Engineer: The site lies on the helices of the flagellar protein FlgN, where greasy side chains sit among polar and charged ones. How does a minibinder cover the former without stranding the latter away from water?

Target: MSQRAQLLRVVEQDVHDDLAGFAHLLGCMSRLQASLMARDCDAIAAANEQISALMDTAGARARRRSRVLEVFHLGTDSRAMESLIGLYPPQRQAPLARAWHTLISSVERCRDLNERNGKLLAMHSEIFQQLAKPDCAQVYSPTF

Starting binder: MSRRRRSRREEREELKEIERLEKESKELARELRKAPGGKNNPKVKAFIEAMVRSNKTMIEAWKQRIQIKLIFDEVLFYDDD

The two are predicted to dock like this:
């Protein structure tokens, strides 16, 4: 198997690994959301650890994809992946394109949930500050 | 709306916000531990300690949220900004 064919197989496998990884990540982020609402500190820490591990592997696969794109002189924009898919055998092109578009959607869902979890974090911080305010908290007048 | 790379300025502003939250959290925890009457009631003391622990967990979750945002840019291709 040529080096170029091996690189194409690696990227194809990485897309499928990312599909599984981001499905797992979405579940972890949903658990994080529930844990934030419950103020369950142990559950928050456990979900964050899992999320961190999943994102580290996703980042590593993304960096590998970028290196393969460089080998093929395709750049790193949205059209580069379409061009790379065109180098696969014809019978693999449509399934890989579908997998890639599904992956994009899955990542966007995880990003949306991450943003909603950020709002929950801000609300919890605000509630904590309000609960502490009646006894001694004159130094944080909100002047913004 | 297109996605953009995080600038060094944006990263510095978020880190400053985290540092501000950590400083405020420490000051708040110190103030709560000094509150008269609160330390003599076990239920009030337990509530104060739970709130302080929760705030520390919130700061850590906030740091991770920022890191996750950075990694999402690596995972998705984005246009040249």
């Amino acid at each position: 198997m040529s080096q170029r064919a091996q690189l194409l197989r690696v990227v194809e496998q990485d897309v499928h690994d990312d599909l599984a990884g981001f499905a797992h990540l979405l579940g972890c982020m949903s658990r994080l959301q529930a844990s934030l609402m419950a103020r369950d500190c142990d559950a928050i820490a456990a979900a964050n650890e899992q999320i961190s591990a999943l994102m580290d592997t996703a980042g590593a696969r993304a960096r590998r994809r970028s290196r393969v794109l460089e080998v093929f002189h395709l750049g790193t924009d949205s059209r580069a992946m379409e061009s790379l898919i065109g180098l696969y055998p014809p019978q693999r092109q449509a399934p890989l394109a579908r997998a890639w578009h599904t992956l994009i959607s899955s990542v966007e869902r995880c990003r949306d949930l991450n943003e909603r979890n950020g709002k929950l974090l801000a609300m919890h911080s605000e509630i904590f500050q309000q609960l502490a305010k009646p006894d001694c908290a004159q130094v944080y007048s909100p002047t913004f | 709306m297109s996605r953009r790379r995080r600038s060094r300025r944006e990263e510095r502003e978020e880190l400053k916000e985290i540092e501000r939250l950590e400083k405020e959290s420490k000051e708040l925890a110190r103030e709560l531990r000094k509150a008269p009457g609160g330390k003599n009631n076990p239920k009030v003391k337990a509530f104060i300690e739970a709130m302080v622990r929760s705030n520390k967990t919130m700061i850590e979750a906030w740091k991770q949220r920022i890191q996750i945002k950075l990694i999402f840019d690596e995972v998705l291709f984005y246009d040249d900004d």

Analyst: Mainly with its third helix, which lies along the site. Every structure and outcome here is computed, not measured.

Engineer: Does the first trial, Q64N with I68N, outperform the starting design?

Analyst: No, predicted performance is on par. Binder residue 64 now only grazes target Asn48. Residue 68 keeps target Met55, loses Ile51 and hydrogen-bonds to Asn114, while binder Arg65 gains a salt bridge to target Glu115. Polar gains may offset lost packing, and the starting sequence remains the working design.

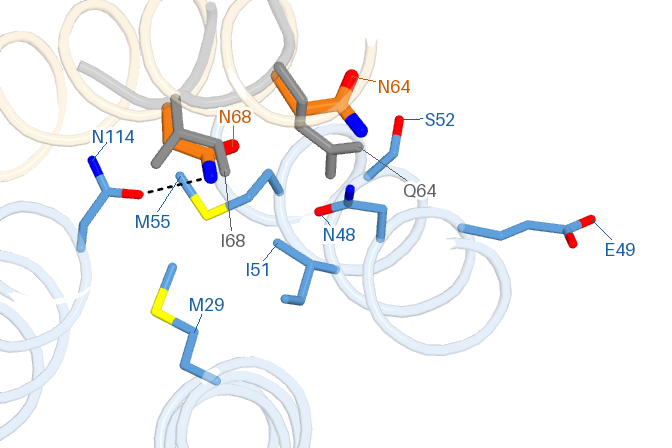
Q64N and I68N near target Asn48, Ile51, Met55 and Asn114, with old side chains gray, new ones orange and target residues blue. These views use one predicted model apiece and draw its polar contacts as dashes; only those that persist from model to model count as bonds in the text.

Engineer: Are W62F, I71R and V75P together likely to hurt?

Analyst: Yes, predicted binding is worse, with no reliable placement. Beforehand, binder Trp62 touches target Leu121 and Ala122, binder Ile71 touches target Met55, and binder Val75 meets target Phe22 and Val107. Proline disrupts helices and arginine suits greasy surfaces poorly, but no single mutation can be blamed.

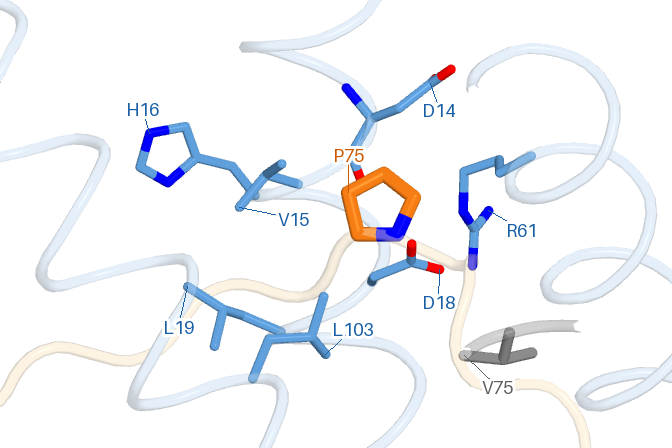
V75P, with the variant laid onto the earlier pose, near target Asp14, Asp18 and Leu19.

Engineer: Does I71L do anything to binding?

Analyst: Yes, it is predicted to weaken it, and the pose becomes uncertain. Leucine is as greasy as isoleucine but branches farther from the backbone, so shape probably matters against target Met55.

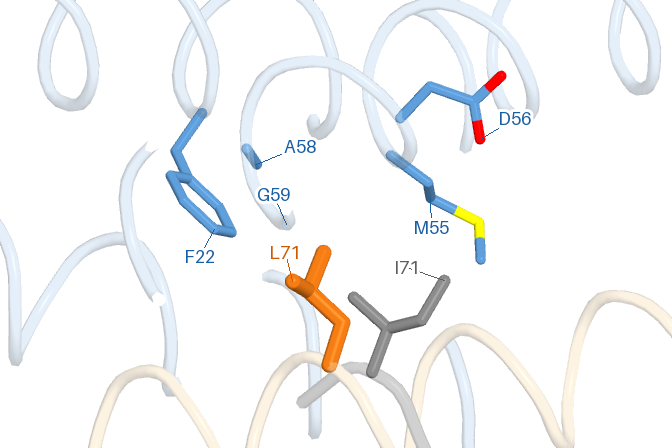
I71L near target Met55, Ala58 and Gly59.

Engineer: Is W62H favourable or unfavourable?

Analyst: Favourable in the prediction, so it enters the working design. The smaller ring keeps target Leu121 and releases Ala122. The binder shifts, bringing its Ser54 onto target Phe128 and its Met58 onto target Ile44, though some packing elsewhere is lost. Less bulk may let the helix settle differently.

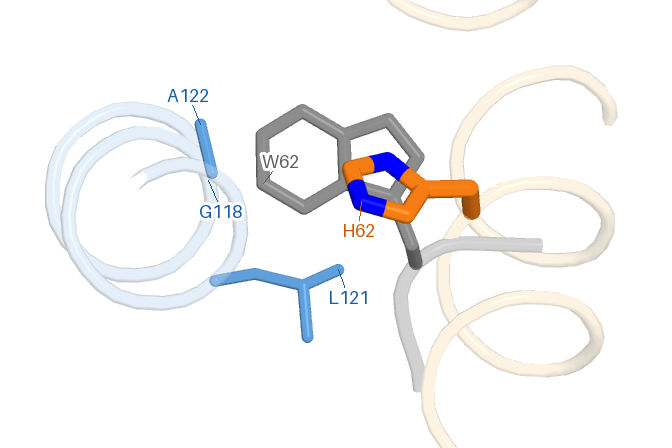
W62H near target Gly118, Leu121 and Ala122.

Engineer: Is it correct that F77I outperforms the working design?

Analyst: No, they are predicted to be level, so Phe77 stays. In this binder loop, isoleucine keeps target Thr76 and Trp100 but loses Arg65, Leu69 and Asp77. Those ring contacts apparently add little.

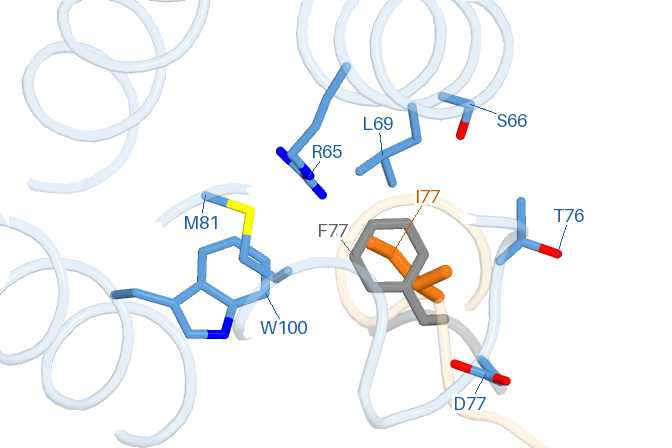
F77I near target Leu69, Thr76 and Trp100.

Engineer: Would H62V with V75L hurt the interaction?

Analyst: Yes, it likely would, and no trustworthy pose emerges. Valine favours helices only weakly and may not reach target Leu121 as histidine does, while leucine may crowd target Phe22 and Val107. Either could be responsible.

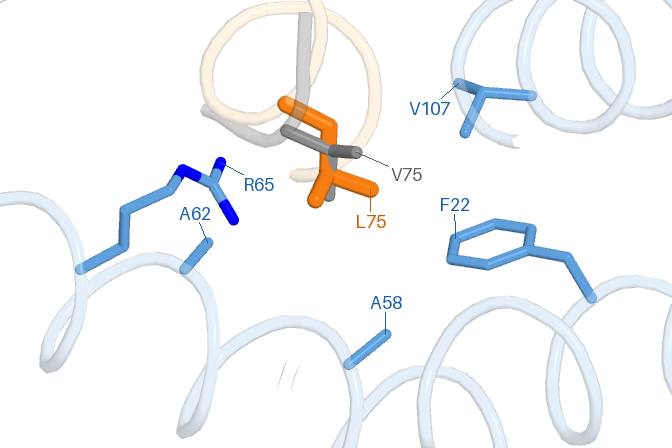
V75L near target Phe22, Ala62 and Val107.

Engineer: Does I71H have any effect?

Analyst: Yes, it sharply weakens predicted binding, leaving the placement unresolved. A flat, polar ring is probably a poor substitute for isoleucine against the greasy target Met55.

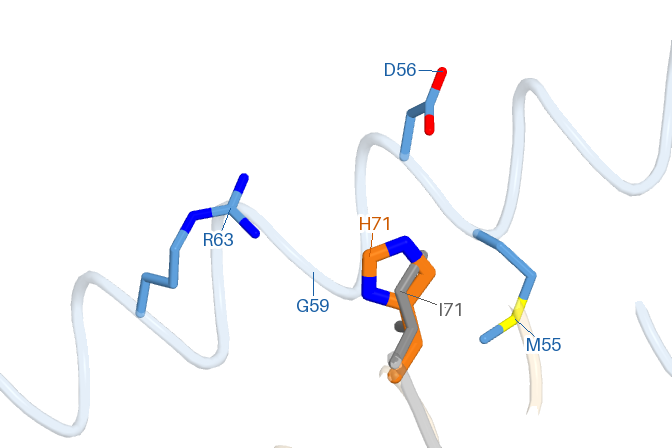
I71H near target Met55, Asp56 and Gly59.

Engineer: State whether A61L with F72I is favourable.

Analyst: It is predicted to be, and both carry forward. Binder Ala61 touches only target Leu121, whereas leucine also reaches Leu32, Ile44 and Asn48. Binder residue 72 shrinks, keeping target Val107, Cys110 and Arg111 but leaving Phe22, Met29, Met55 and Asn114, and the pose shifts. Filling space at 61 is a plausible cause, though neither mutation appears alone.

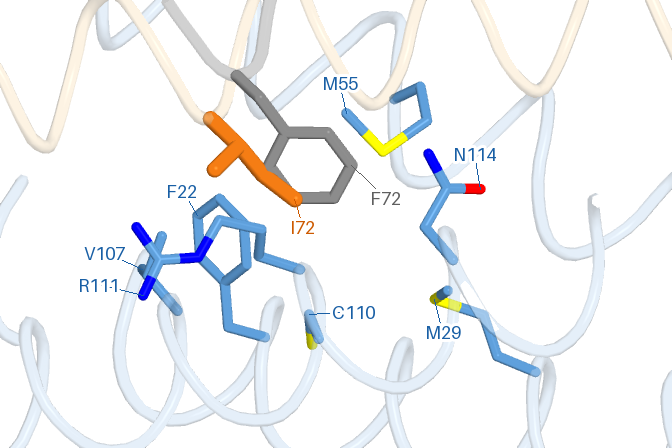
F72I near target Phe22, Met55, Val107 and Arg111.

Engineer: Does L28F with L76E beat that design?

Analyst: No, it is predicted to fall far short, with no dependable pose. Binder Leu28 has no lasting target contact by now, but binder Leu76 lies against target Ile104, Val107, Glu108 and Arg111. Glutamate would put charge on greasy residues and beside another acid, although phenylalanine could also disturb the binder's fold.

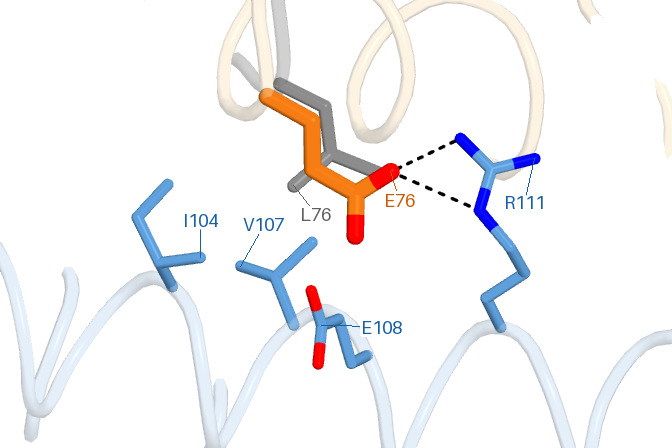
L76E near target Ile104, Val107, Glu108 and Arg111.

Engineer: Is F77L likely to do harm?

Analyst: No, the interaction probably stays the same, and Phe77 is kept. In the current pose it rests on target Thr76, while leucine merely brushes Thr76, Asp77, Ser78 and Met81. The loop position seems tolerant of different greasy shapes.

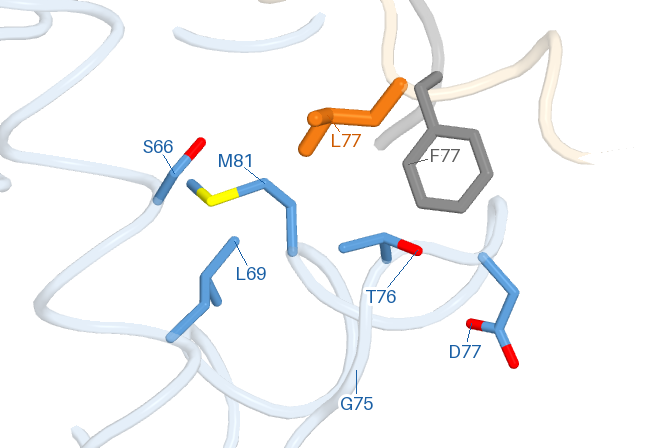
F77L near target Thr76, Asp77 and Met81.

Engineer: Does I68T change binding at all?

Analyst: Yes, it strengthens predicted binding and joins the working design. Threonine keeps target Met55 but gives up Ile51 and Asn114. The binder shifts, setting its Thr57 against target Ile44 and Ala45. A smaller side chain that retains isoleucine's branching near the backbone may ease the fit, though the contacts alone don't explain the gain.

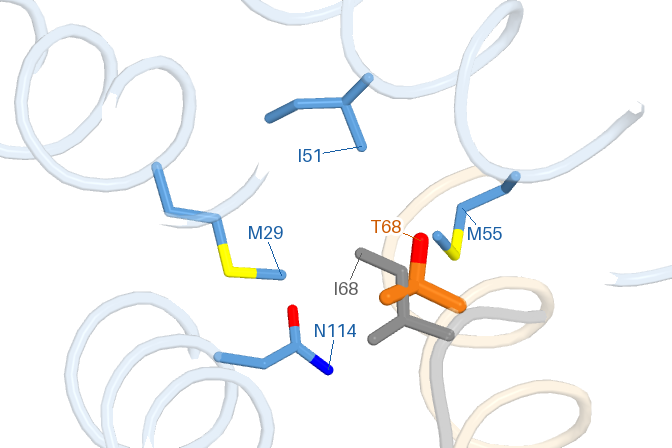
I68T near target Ile51, Met55 and Asn114.

Engineer: Are M51A, Q64Y and I71R together favourable or unfavourable?

Analyst: Strongly unfavourable, as modelled. The binder takes a different pose. Its residue 64 leaves target Asn48, Ile51 and Ser52 for a patch around Asp18 and Phe22, and its residue 51 moves from target Ala132 to Leu121. Binder Arg71 finds no lasting partner, where isoleucine covers target Met55, Ala58 and Gly59. The new contacts evidently don't compensate, but the blame can't be divided.

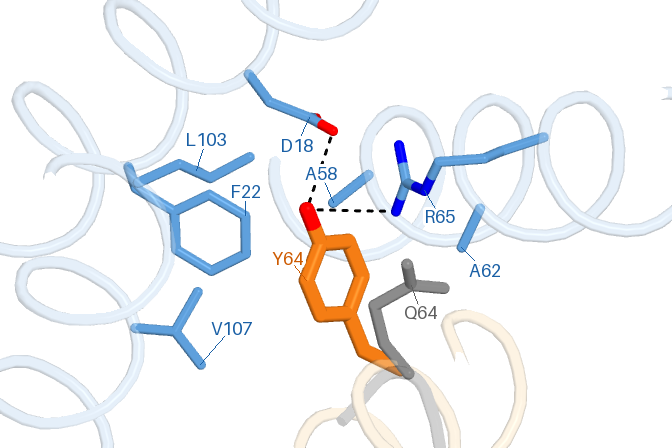
Q64Y, with the old binder laid onto the new pose, near target Asp18, Phe22 and Arg65.

Engineer: Does E17F with I71A outperform the working design?

Analyst: No, it underperforms badly in the prediction. On the binder's first helix, residue 17 goes from grazing target Ser125 to lying against Ser125 and Glu126. Binder Ala71 keeps target Met55 but loses Ala58 and Gly59, and the pose shifts. Alanine may be too small, though the new ring could also displace the binder.

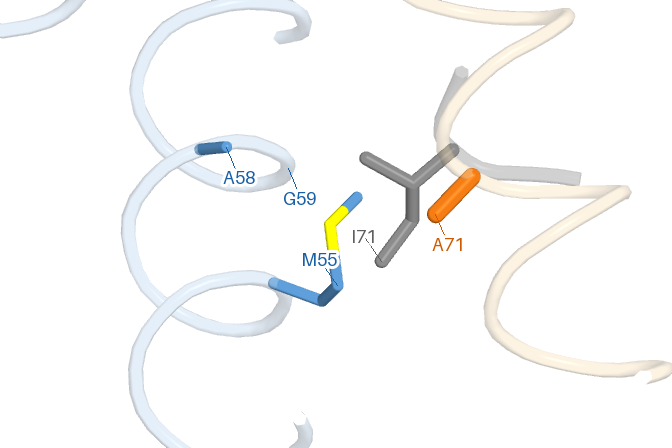
I71A near target Met55, Ala58 and Gly59.

Engineer: Are E24S, I71V and E74M likely to hurt?

Analyst: No, together they should help, and all are carried forward. Binder residue 24 loses a faint contact with target Gln129. Binder Val71 still covers target Met55, Ala58 and Gly59, and binder Met74 meets target Ala62 as glutamate does, but without the charge. Binder Gln67 gains hydrogen bonds to target Ser52. Valine may allow a closer approach, but its contribution isn't isolated.

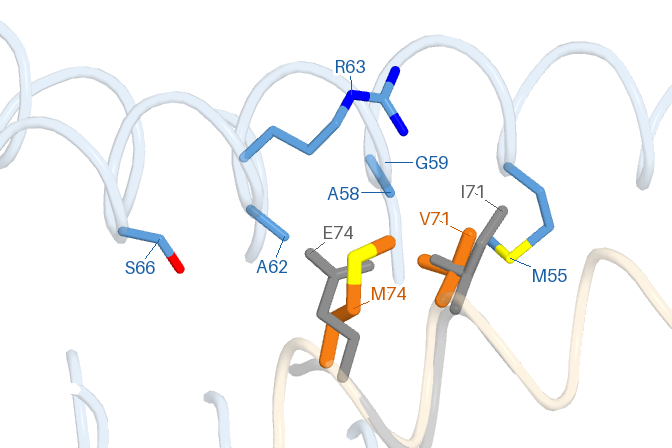
I71V and E74M near target Met55, Ala58, Gly59 and Ala62.

Engineer: Does V75I do anything?

Analyst: Not really; it is predicted to be neutral, so Val75 stays. Both side chains touch target Phe22 and Val107. Nearby, binder Tyr78 takes over target Leu69 from binder Phe77, apparently an even trade.

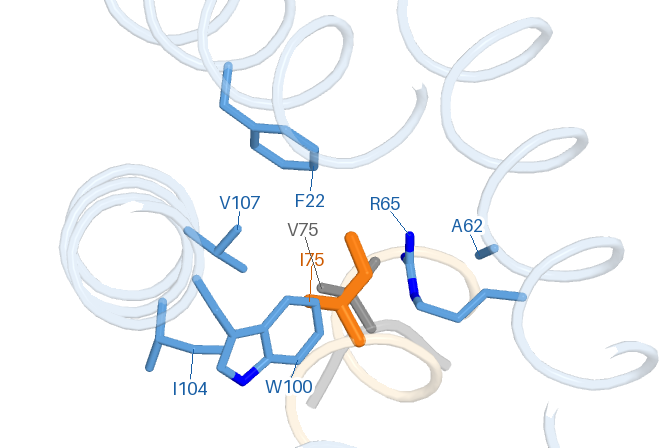
V75I near target Phe22 and Val107.

Engineer: State whether A35R is favourable or unfavourable.

Analyst: Neither; it looks neutral in the model and isn't kept. Neither alanine nor arginine in this binder loop makes lasting contact with the target.

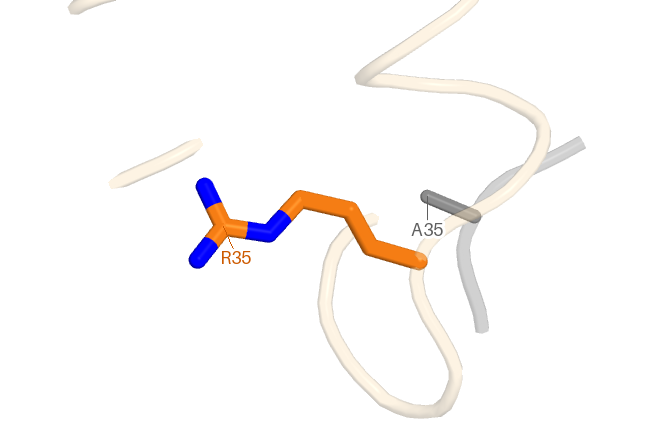
A35R, with no target residue close enough to draw.

Engineer: Does R3K with A35R outperform the working design?

Analyst: No, predicted performance is on par, and neither is adopted. Binder Arg35 again has no partner. Binder Arg3 has no lasting contact, while lysine comes near the like-charged target Arg111, at no evident cost.

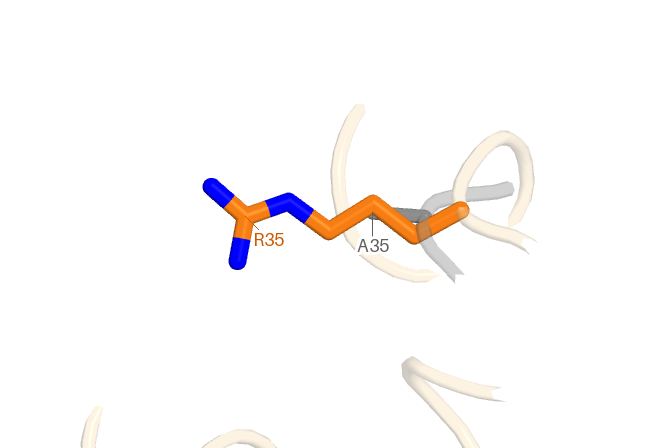
A35R in the variant that also carries R3K, with no target residue close enough to draw.

Engineer: Which design is best overall?

Analyst: The one carrying E24S, A61L, W62H, I68T, I71V, F72I and E74M. It is predicted to bind far better than the start, with a confidently modelled interface.

Final binder: MSRRRRSRREEREELKEIERLEKSSKELARELRKAPGGKNNPKVKAFIEAMVRSNKTMIELHKQRIQTKLVIDMVLFYDDD

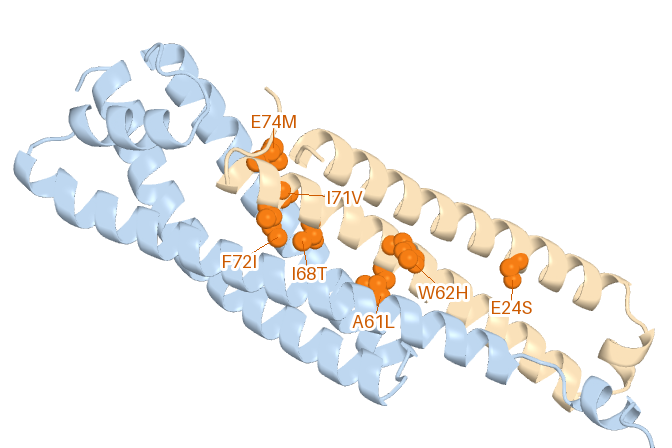
The final complex, with the target pale blue, the binder pale orange and side chains that differ from the start as orange spheres.

Engineer: What does this target want from a binder?

Analyst: The predictions favor a helix whose contact face carries modestly sized, mostly greasy side chains. Binder Leu61 reaches target Leu32 and Leu121, with histidine preferred over tryptophan at 62. Binder Thr68 and Val71 cover target Met55, while binder Ile72, Val75 and Leu76 gather around target Val107. Binder Gln64, Arg65 and Gln67 supply hydrogen bonds to target Asn48, Asn114 and Ser52, respectively.

Binder position 71 appears especially selective, favoring valine or isoleucine. Leucine and histidine each weaken predicted binding there. Alanine or arginine at 71, proline at 75 and glutamate at 76 are also best avoided, although they appear only alongside other mutations. Binder loop positions 35 and 77 seem to tolerate the changes tried without gaining from them.